# Reading swaps in a minibinder against BALH_2270

The starting design is a helical minibinder of 94 residues, and the predictions cannot say with confidence how it sits on its target, the UPF0457 protein BALH_2270 from Bacillus thuringiensis. Every structure and outcome here is computed; none is measured.

Target sequence: MLGIHVKKTKEELIISWQLAKITIPLRDVIEVTEDATYAGVEDTSAIRIGTAYGTTDRILIKTVKQNYVLFTTNKVSILNAINA

Starting design: SSPALRERLSDLYEELARKLADAETREDARAVIAQFAPDFQDTLETLIDYFLKGGGSPARIARLAEIFGGSPDTLRRFYEVVVRVMAKIRKRAN

Co-folded model of the target and the binder:
């Protein structure tokens, strides 16, 4: 069962997926984009969170230190949390 | 993460390493993970994939420990077991 959870505090974006937890200071976030094609994100240094199998949504989070790609079925909920 | 959580995750990785050491096929390894930590199977398989594709430099191990938990030393030891087991499995499949 796939479950990426995103929480935004006053200062941080917190992304959880099973054992994985990423804490990103909000000031380090450069860009959040949707990429429905997956092929548009071939940055080998990006950290994948979630599994591509059975998921249709891709969210790229660019930060000062590390880029992340979220593989999810619920981009609306995640984007709402990020933009709240 | 808290020191207590880091210790619990380090214990998890150490125990999983012991269980994986005996795996003889990819199916055995996958079954070990599913039986040992079913709630975390997808993230554990993702971490193992990162080990096999990207290797285990100290900087990479430290970054993975920040994301997946546990101590860097524990993840390095887990990495070493994973590489050894997968090499063994590959050899038998050939």
């Amino acid at each position: 069962m796939l479950g990426i959870h995103v929480k935004k505090t006053k200062e941080e974006l917190i992304i959880s997926w099973q054992l994985a937890k990423i804490t990103i200071p909000l000031r380090d976030v450069i860009e959040v984009t949707e990429d429905a094609t997956y092929a548009g994100v071939e940055d080998t240094s990006a950290i994948r969170i979630g599994t591509a199998y059975g998921t249709t949504d891709r969210i790229l989070i660019k930060t000062v230190k590390q880029n992340y790609v979220l593989f999810t079925t619920n981009k609306v909920s995640i984007l709402n949390a990020i933009n709240a | 993460s808290s020191p207590a959580l880091r210790e619990r995750l380090s214990d998890l990785y150490e125990e999983l390493a012991r269980k994986l050491a005996d795996a003889e096929t990819r199916e055995d390894a996958r079954a070990v993970i599913a039986q040992f930590a079913p709630d975390f199977q997808d993230t554990l398989e993702t971490l193992i994939d990162y080990f096999l594709k990207g290797g285990g430099s100290p900087a990479r191990i430290a970054r993975l420990a920040e994301i997946f938990g546990g101590s860097p030393d524990t993840l390095r030891r887990f990495y070493e077991v994973v590489v050894r087991v997968m090499a063994k499995i590959r050899k038998r499949a050939n």

Each mutant is built on the current lead, the best design so far, and compared with it. Target residues are always marked as such; all others belong to the binder.

## Mutant 1: F40L and T43L

Are F40L and T43L likely to make the binder stickier toward the target?

Result: No, likely less sticky. In helix 3, leucines replace an aromatic ring and a small side chain capable of hydrogen bonding. Neither design has a reliable placement, so contacts cannot explain the loss. The starting design remains the current lead.

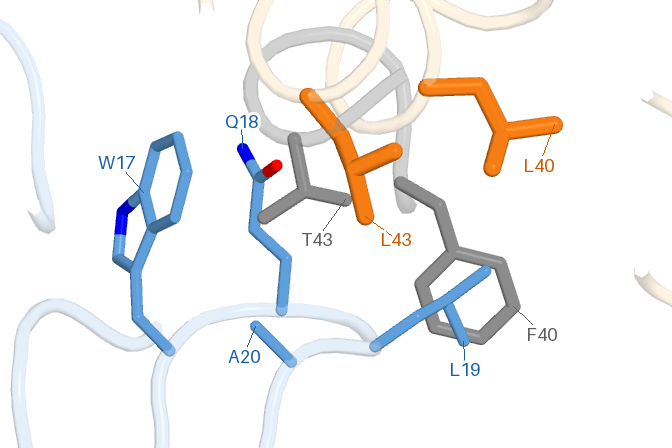
F40L and T43L near target W17, Q18, L19 and A20, with old side chains gray, new ones orange and target residues blue. Each close-up shows one of several predicted models, with close polar atoms joined by dashes; the text goes by what most predictions agree on, which may be fewer bonds.

## Mutant 2: D42H and R63H

Is predicted binding preserved, improved or reduced following D42H and R63H?

Result: Reduced. Mostly neutral histidine rings replace a negative charge in helix 3 and a positive one in helix 4. The binder's position is still uncertain, leaving the cause unknown. Neither swap is kept.

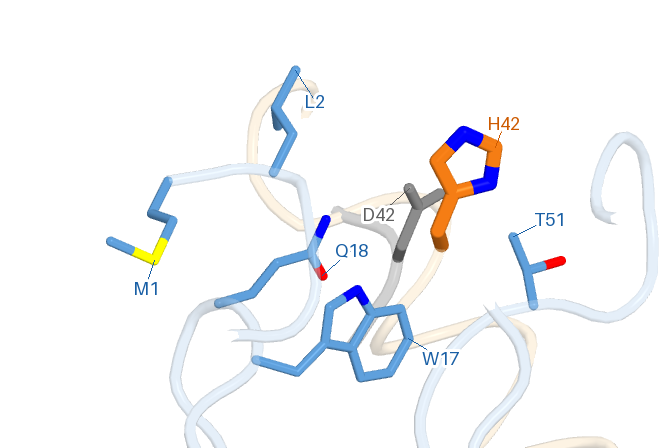
D42H beside target W17, Q18 and T51.

## Mutant 3: Y13W and Q41V

How does the Y13W, Q41V mutant compare with the current lead in predicted affinity?

Result: It falls short. Helix 1 gains a larger ring, and helix 3 gains valine, which generally suits helices less well than glutamine. There is no trustworthy interface to interpret, and both swaps are dropped.

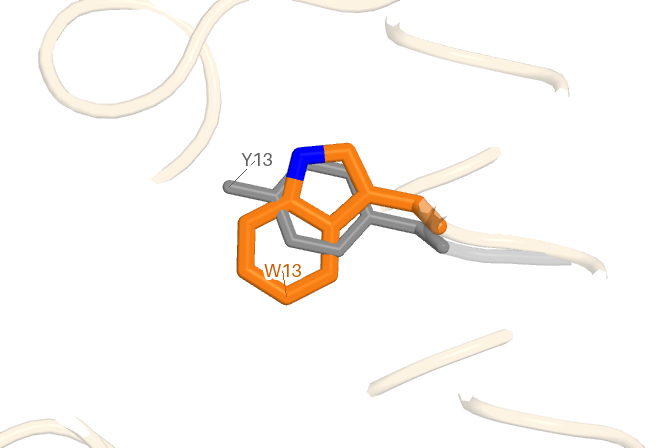
Y13W, with the old binder laid onto the new pose and no target residue near enough to draw.

## Mutant 4: F40Y and I67T

If we introduce F40Y and I67T, does predicted binding go down?

Result: No, it holds about steady. Each swap introduces a hydroxyl at a hydrophobic position, in helices 3 and 4 respectively. As neither design docks convincingly, the tie says little about what these positions need. The current lead stays.

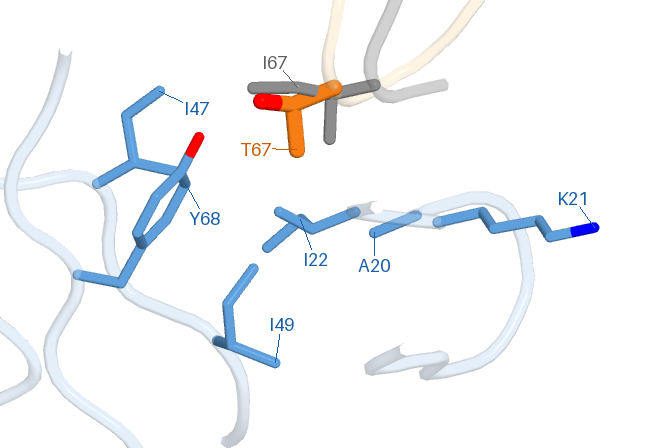
I67T among target A20, K21, I22 and I47.

## Mutant 5: Y13L, F40T, T43L and Y50W

What is the expected affinity change with Y13L, F40T, T43L and Y50W?

Result: A decrease. Helices 1 and 3 each lose an aromatic ring, while positions 43 and 50 in helix 3 grow bulkier. The complex remains unresolved, so no contact accounts for the result. None of the swaps is kept.

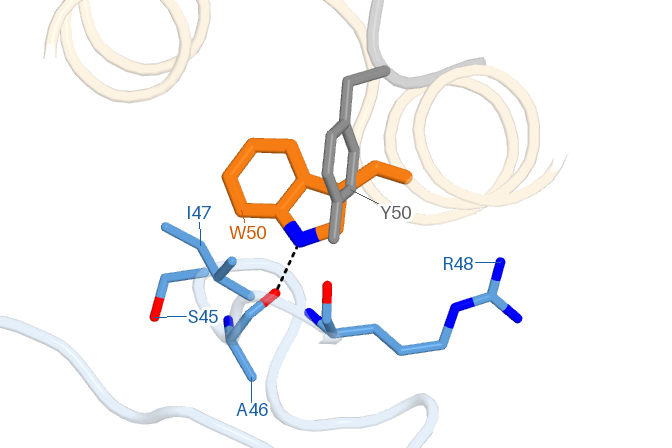
Y50W beside target S45, A46, I47 and R48.

## Mutant 6: T46S and Y50N

What consequence do T46S and Y50N have for modelled binding?

Result: It becomes far stronger. The binder now takes a well-defined position, with helix 3 against the target. S46 rests on target W17, N50 lies against target R48, and both hydrogen-bond to that arginine's backbone.

Smaller polar side chains plausibly let the helix approach the target strand closely enough to reach its backbone, where threonine's extra methyl or tyrosine's ring might interfere. The swaps arrive together, so neither earns the credit alone. This mutant becomes the current lead.

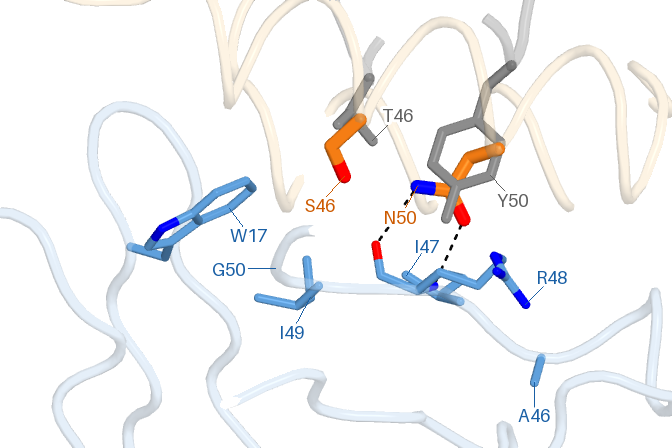
T46S and Y50N near target W17, I47, R48 and I49.

## Mutant 7: S46T and I67Q

Are S46T and I67Q likely to make the binder stickier?

Result: No, likely far less sticky. The binder loses its defined placement. In the current lead, I67 of helix 4 nestles against target A20, I22 and I47, and its backbone hydrogen-bonds to that of target K21. Polar glutamine probably suits this hydrophobic patch poorly, and threonine at 46 may crowd target W17. Both swaps are rejected.

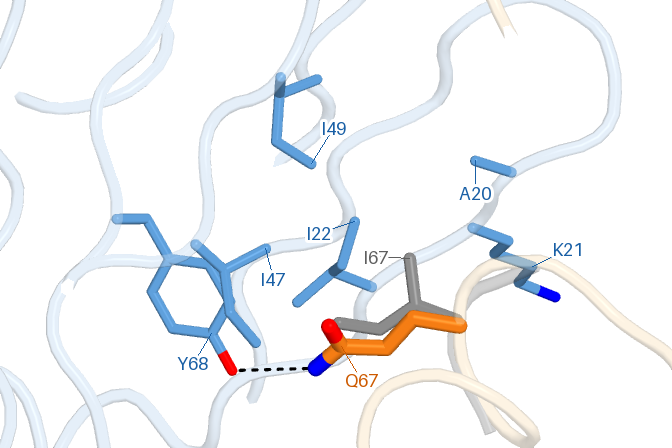
I67Q among target A20, K21, I22 and I47.

## Mutant 8: D42S and S46H

Is computed binding preserved, improved or reduced following D42S and S46H?

Result: Greatly reduced. D42 and S46, a turn apart in helix 3, both lean on target W17 in the current lead, whereas the mutant cannot be placed reliably. Histidine may be too large for serine's spot beside the target backbone, though D42S could contribute. The current lead stays.

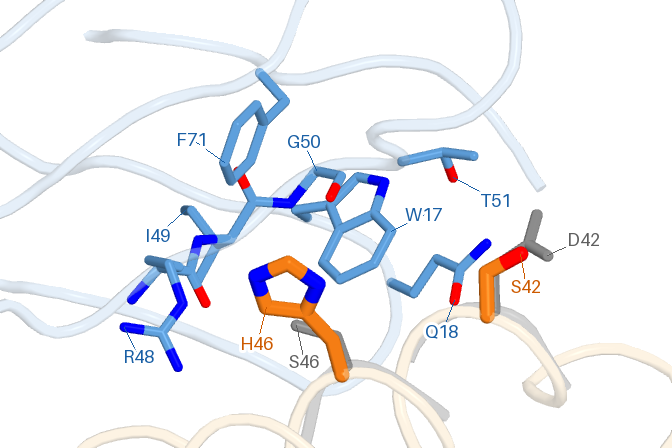
D42S and S46H near target W17, Q18 and R48.

## Mutant 9: R60G and R63A

How does the R60G, R63A mutant compare with the current lead in expected affinity?

Result: It falls short. In helix 4, R60 hydrogen-bonds to the backbone of target S45 and A46, while G60 makes no lasting contact. R63 lies on target I47 and hydrogen-bonds to target Y68, while A63 only grazes target I47 and Q66.

Elsewhere, S1 and R6 gain contacts with the target's Q18–L19 loop, but S46 loses its hydrogen bond to target R48. The lost bonds, or glycine's tendency to loosen helices, could explain the decline. This pair is not carried forward.

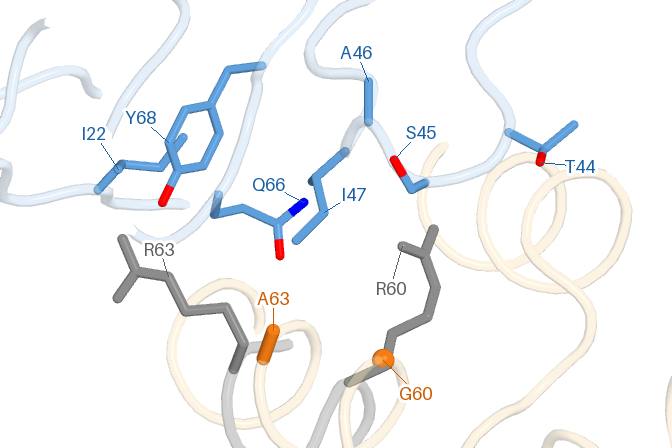
R60G and R63A near target S45, A46, I47 and Y68.

## Mutant 10: N50Y and I67R

If we introduce N50Y and I67R, does predicted binding go down?

Result: Yes, it drops sharply. No dependable placement remains. Tyrosine removes the amide that bonds to the backbone of target R48, and arginine brings a charge to the position facing target I22 and I47. Either could be disruptive, and neither is kept.

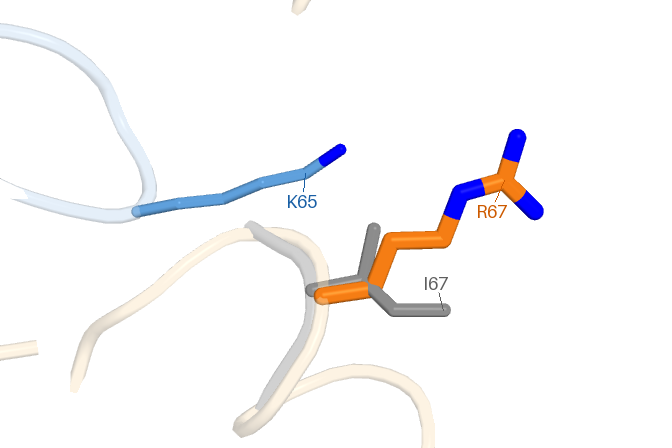
I67R near target K65, with the old binder laid onto the new pose.

## Mutant 11: L16A and R63A

What is the expected affinity change with L16A and R63A?

Result: A large increase. Position 16 in helix 1 has no steady contact with the target before or after. A63 gives up arginine's hydrogen bond to target Y68 and only brushes target I47.

The interface also shifts. D39 settles against target Q18 and L19, D42 takes over from T43 in hydrogen bonding to target Q18, and I67 leaves target A20. These changes do not clearly explain so large a gain; L16A might act by adjusting how the helices fit together. This mutant, with both swaps, becomes the current lead.

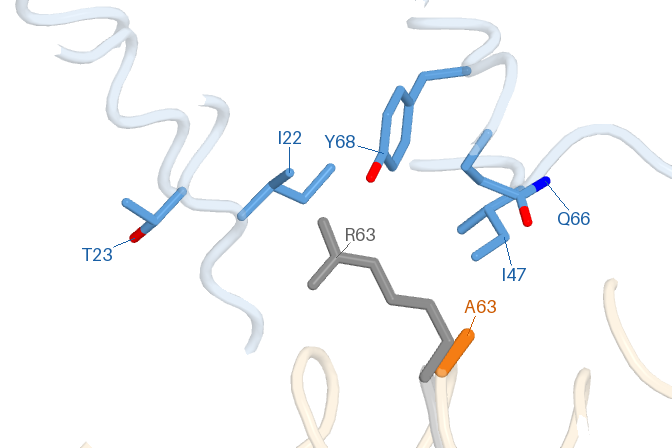
R63A near target I47, Q66 and Y68.

## Mutant 12: K53A and A63L

What consequence do K53A and A63L have for modelled binding?

Result: Essentially none. K53 in helix 3 lies against target R48, bringing positive charges together. Alanine removes that repulsion but also most of the contact, just skimming target T44 and R48. Leucine at 63 reaches target I47 and Q66 more fully than alanine. The effects may be small or may cancel, and the current lead stays.

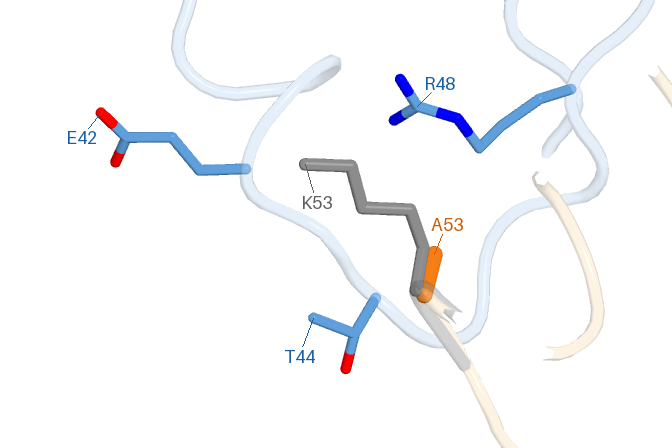
K53A near target E42, T44 and R48.

## Mutant 13: L5E, E7R, E27A and K53A

Are L5E, E7R, E27A and K53A likely to make the binder stickier?

Result: No, likely about unchanged. The first three swaps alter charges in helices 1 and 2 without engaging the target. A53 again gives up close contact with target R48, suggesting that lysine offers little net benefit there. This mutant is set aside.

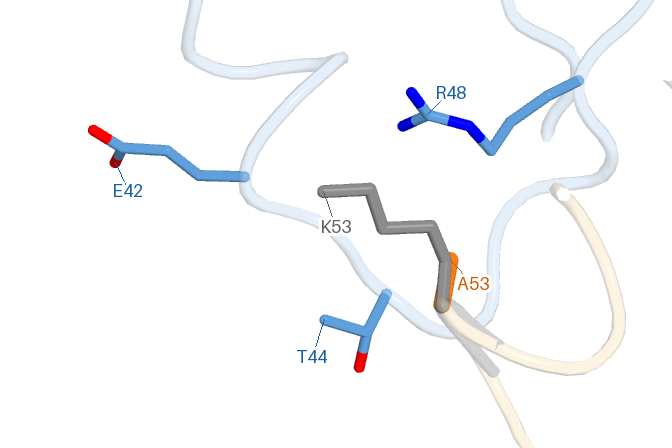
K53A with target E42, T44 and R48.

## Mutant 14: K53A and M86H

Is predicted binding preserved, improved or reduced following K53A and M86H?

Result: Preserved. Position 86 in helix 5 stays off the interface, and A53 only grazes the target. G54 gains a backbone-to-backbone hydrogen bond with target T44 and R60 meets target S45, while D39 loses contact with target Q18. The exchange appears roughly even, and neither swap is kept.

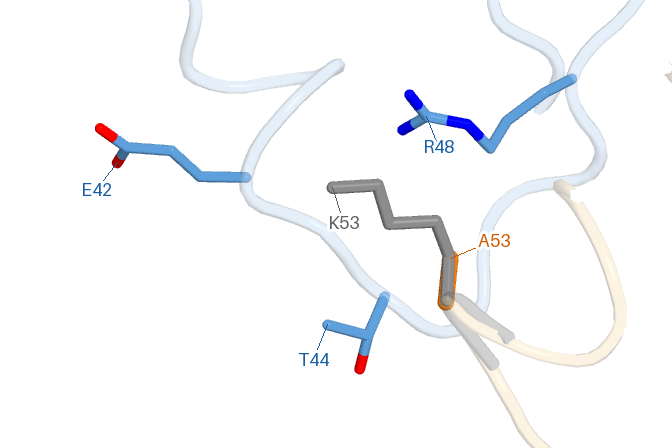
K53A beside target E42, T44 and R48.

## Mutant 15: D42S, S46Y, D49Q and G54H

How does the D42S, S46Y, D49Q, G54H mutant compare with the current lead in computed affinity?

Result: It falls far short. Its placement becomes uncertain. In the current lead, D42 hydrogen-bonds to target Q18, S46 fits against target W17, D49 forms a salt bridge with target R48, and G54 skims target T44.

The swaps remove negative charges and put rings where this face of helix 3 has its smallest residues. Crowding at 46 would fit the threonine and histidine mutants, but no swap is isolated. All are dropped.

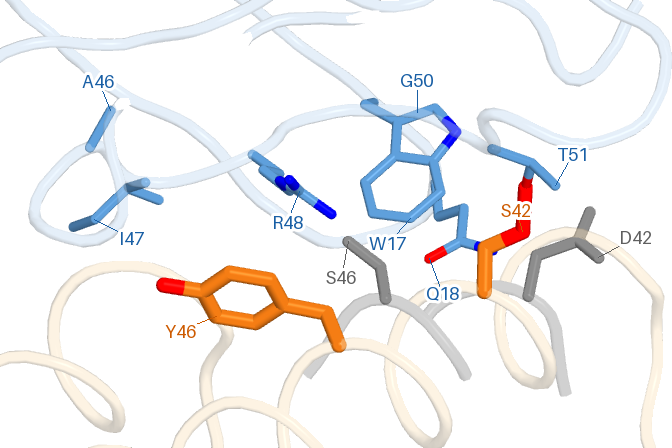
D42S and S46Y near target W17, Q18 and R48.

## Mutant 16: L5E, D11R, L44A and A63L

If we introduce L5E, D11R, L44A and A63L, does predicted binding go down?

Result: No, it goes up slightly. Positions 5 and 11 in helix 1 and 44 in helix 3 have no lasting target contact before or after. L63 rests against target I47 and Q66, where alanine hardly reaches.

The added hydrophobic contact may help, but A63L brings no predicted gain alongside K53A, so the other swaps may matter too. All four are carried into the current lead.

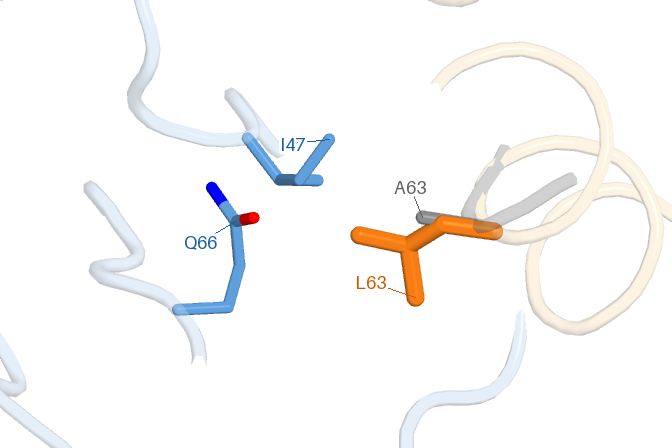
A63L beside target I47 and Q66.

## Mutant 17: E45L and K53P

What is the expected affinity change with E45L and K53P?

Result: A decrease. Position 45 in helix 3 remains off the interface, while P53 contacts target T44 instead of target R48. D49 loses its salt bridge and packing with target R48, bonding to it through its own backbone instead, and D39 parts from target Q18.

Since alanine is tolerated at 53, losing lysine is an unlikely cause. Proline, which lacks a backbone NH, may distort the helix. Neither swap is kept.

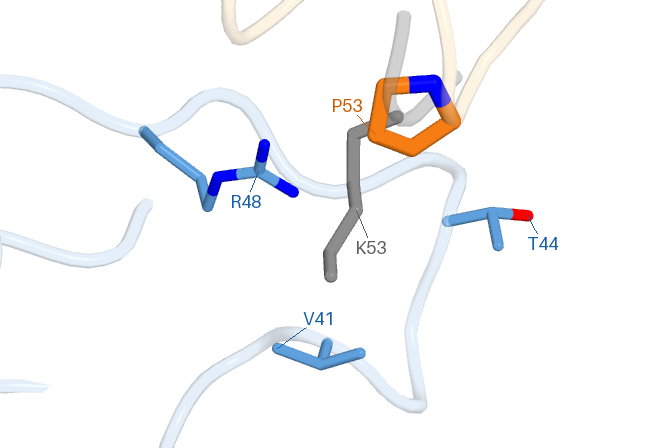
K53P near target V41, T44 and R48.

## Mutant 18: D42A, E45L, K53R and E66R

What consequence do D42A, E45L, K53R and E66R have for modelled binding?

Result: None to speak of. A42 still touches target W17 and Q18, though without aspartate's hydrogen bond, and D39 loses contact with target Q18. R53 keeps a positive charge against target R48, position 66 in helix 4 still only brushes target K21, and L45 makes no steady contact.

The hydrogen bond from D42 thus seems dispensable, and the tolerance of E45L here points toward proline as the previous mutant's problem. The current lead stays.

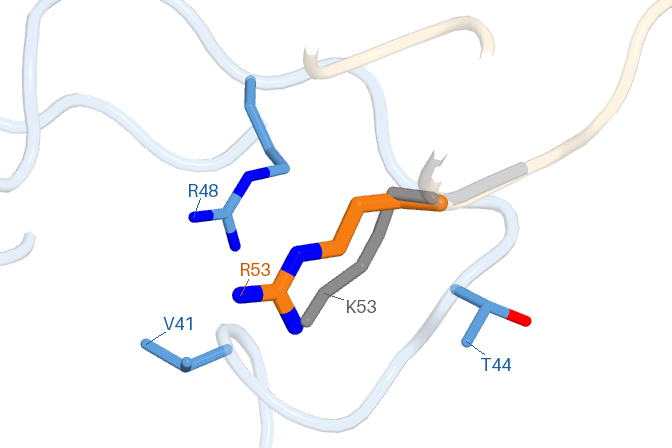
K53R near target V41, T44 and R48.

## Mutant 19: K53Y and I67L

Are K53Y and I67L likely to make the binder stickier?

Result: No, likely less sticky. Y53 lies on target R48 without lysine's repulsion. L67 keeps the backbone hydrogen bond to target K21 and the contacts with target I22 and I47, and R60 gains contact with target S45.

These contacts do not explain the decline. Leucine's different branching may fit less snugly, or tyrosine may be too bulky. Both swaps are dropped.

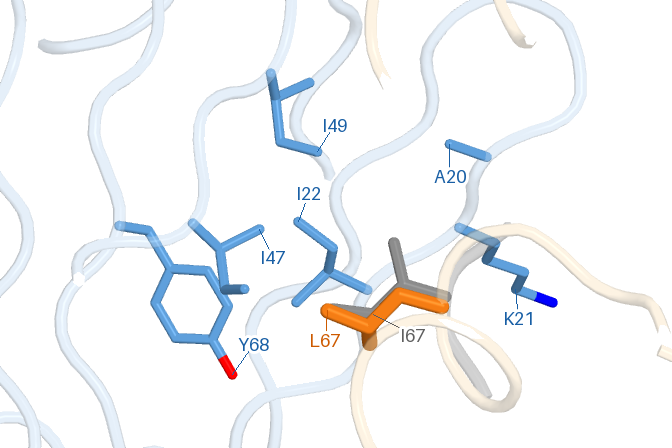
I67L among target A20, K21, I22 and I47.

## The best design

Mutant 16 is the best overall and is predicted to bind far better than the starting design, with a confidently modelled interface. Relative to the start, it carries L5E, D11R, L16A, L44A, T46S, Y50N and R63L.

Final sequence: SSPAERERLSRLYEEAARKLADAETREDARAVIAQFAPDFQDTAESLIDNFLKGGGSPARIALLAEIFGGSPDTLRRFYEVVVRVMAKIRKRAN

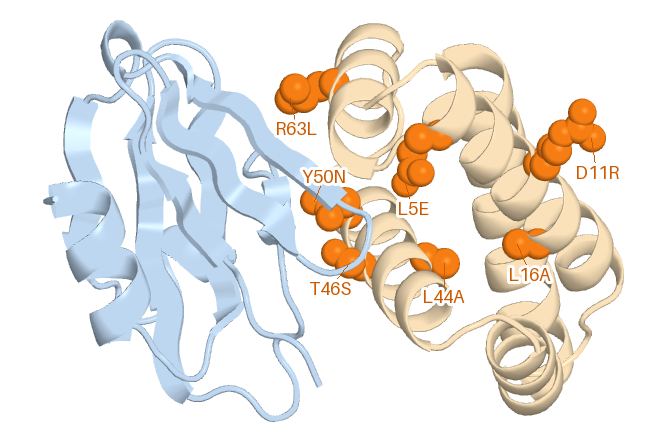
The whole final complex, with the target pale blue, the binder pale orange and side chains that differ from the start as orange spheres.

## What this target wants from a binder

Every mutant combines swaps, so preferences at single positions are inferences. In helix 3, the predictions favor small polar side chains that reach the backbone of target R48: serine at 46, beside target W17, and asparagine at 50. D49 adds a salt bridge to the same arginine. D39, F40, D42 and T43, with L9 from helix 1, cover target W17 to L19, and alanine appears acceptable at 42.

In helix 4, the predictions favor hydrophobic side chains facing the target's strands, especially isoleucine at 67 against target I22 and I47. L63 and L64 also meet target I47, although leucine's advantage over alanine at 63 is slight at most. F68 covers target A20 and I49, and R60 hydrogen-bonds to the backbone of target S45.

Position 53 accepts lysine, arginine or alanine. The predictions argue against proline there, glycine at 60, and K53Y paired with I67L. Above all, they disfavor designs with a larger side chain than serine at 46, tyrosine at 50, or a polar or charged residue at 67.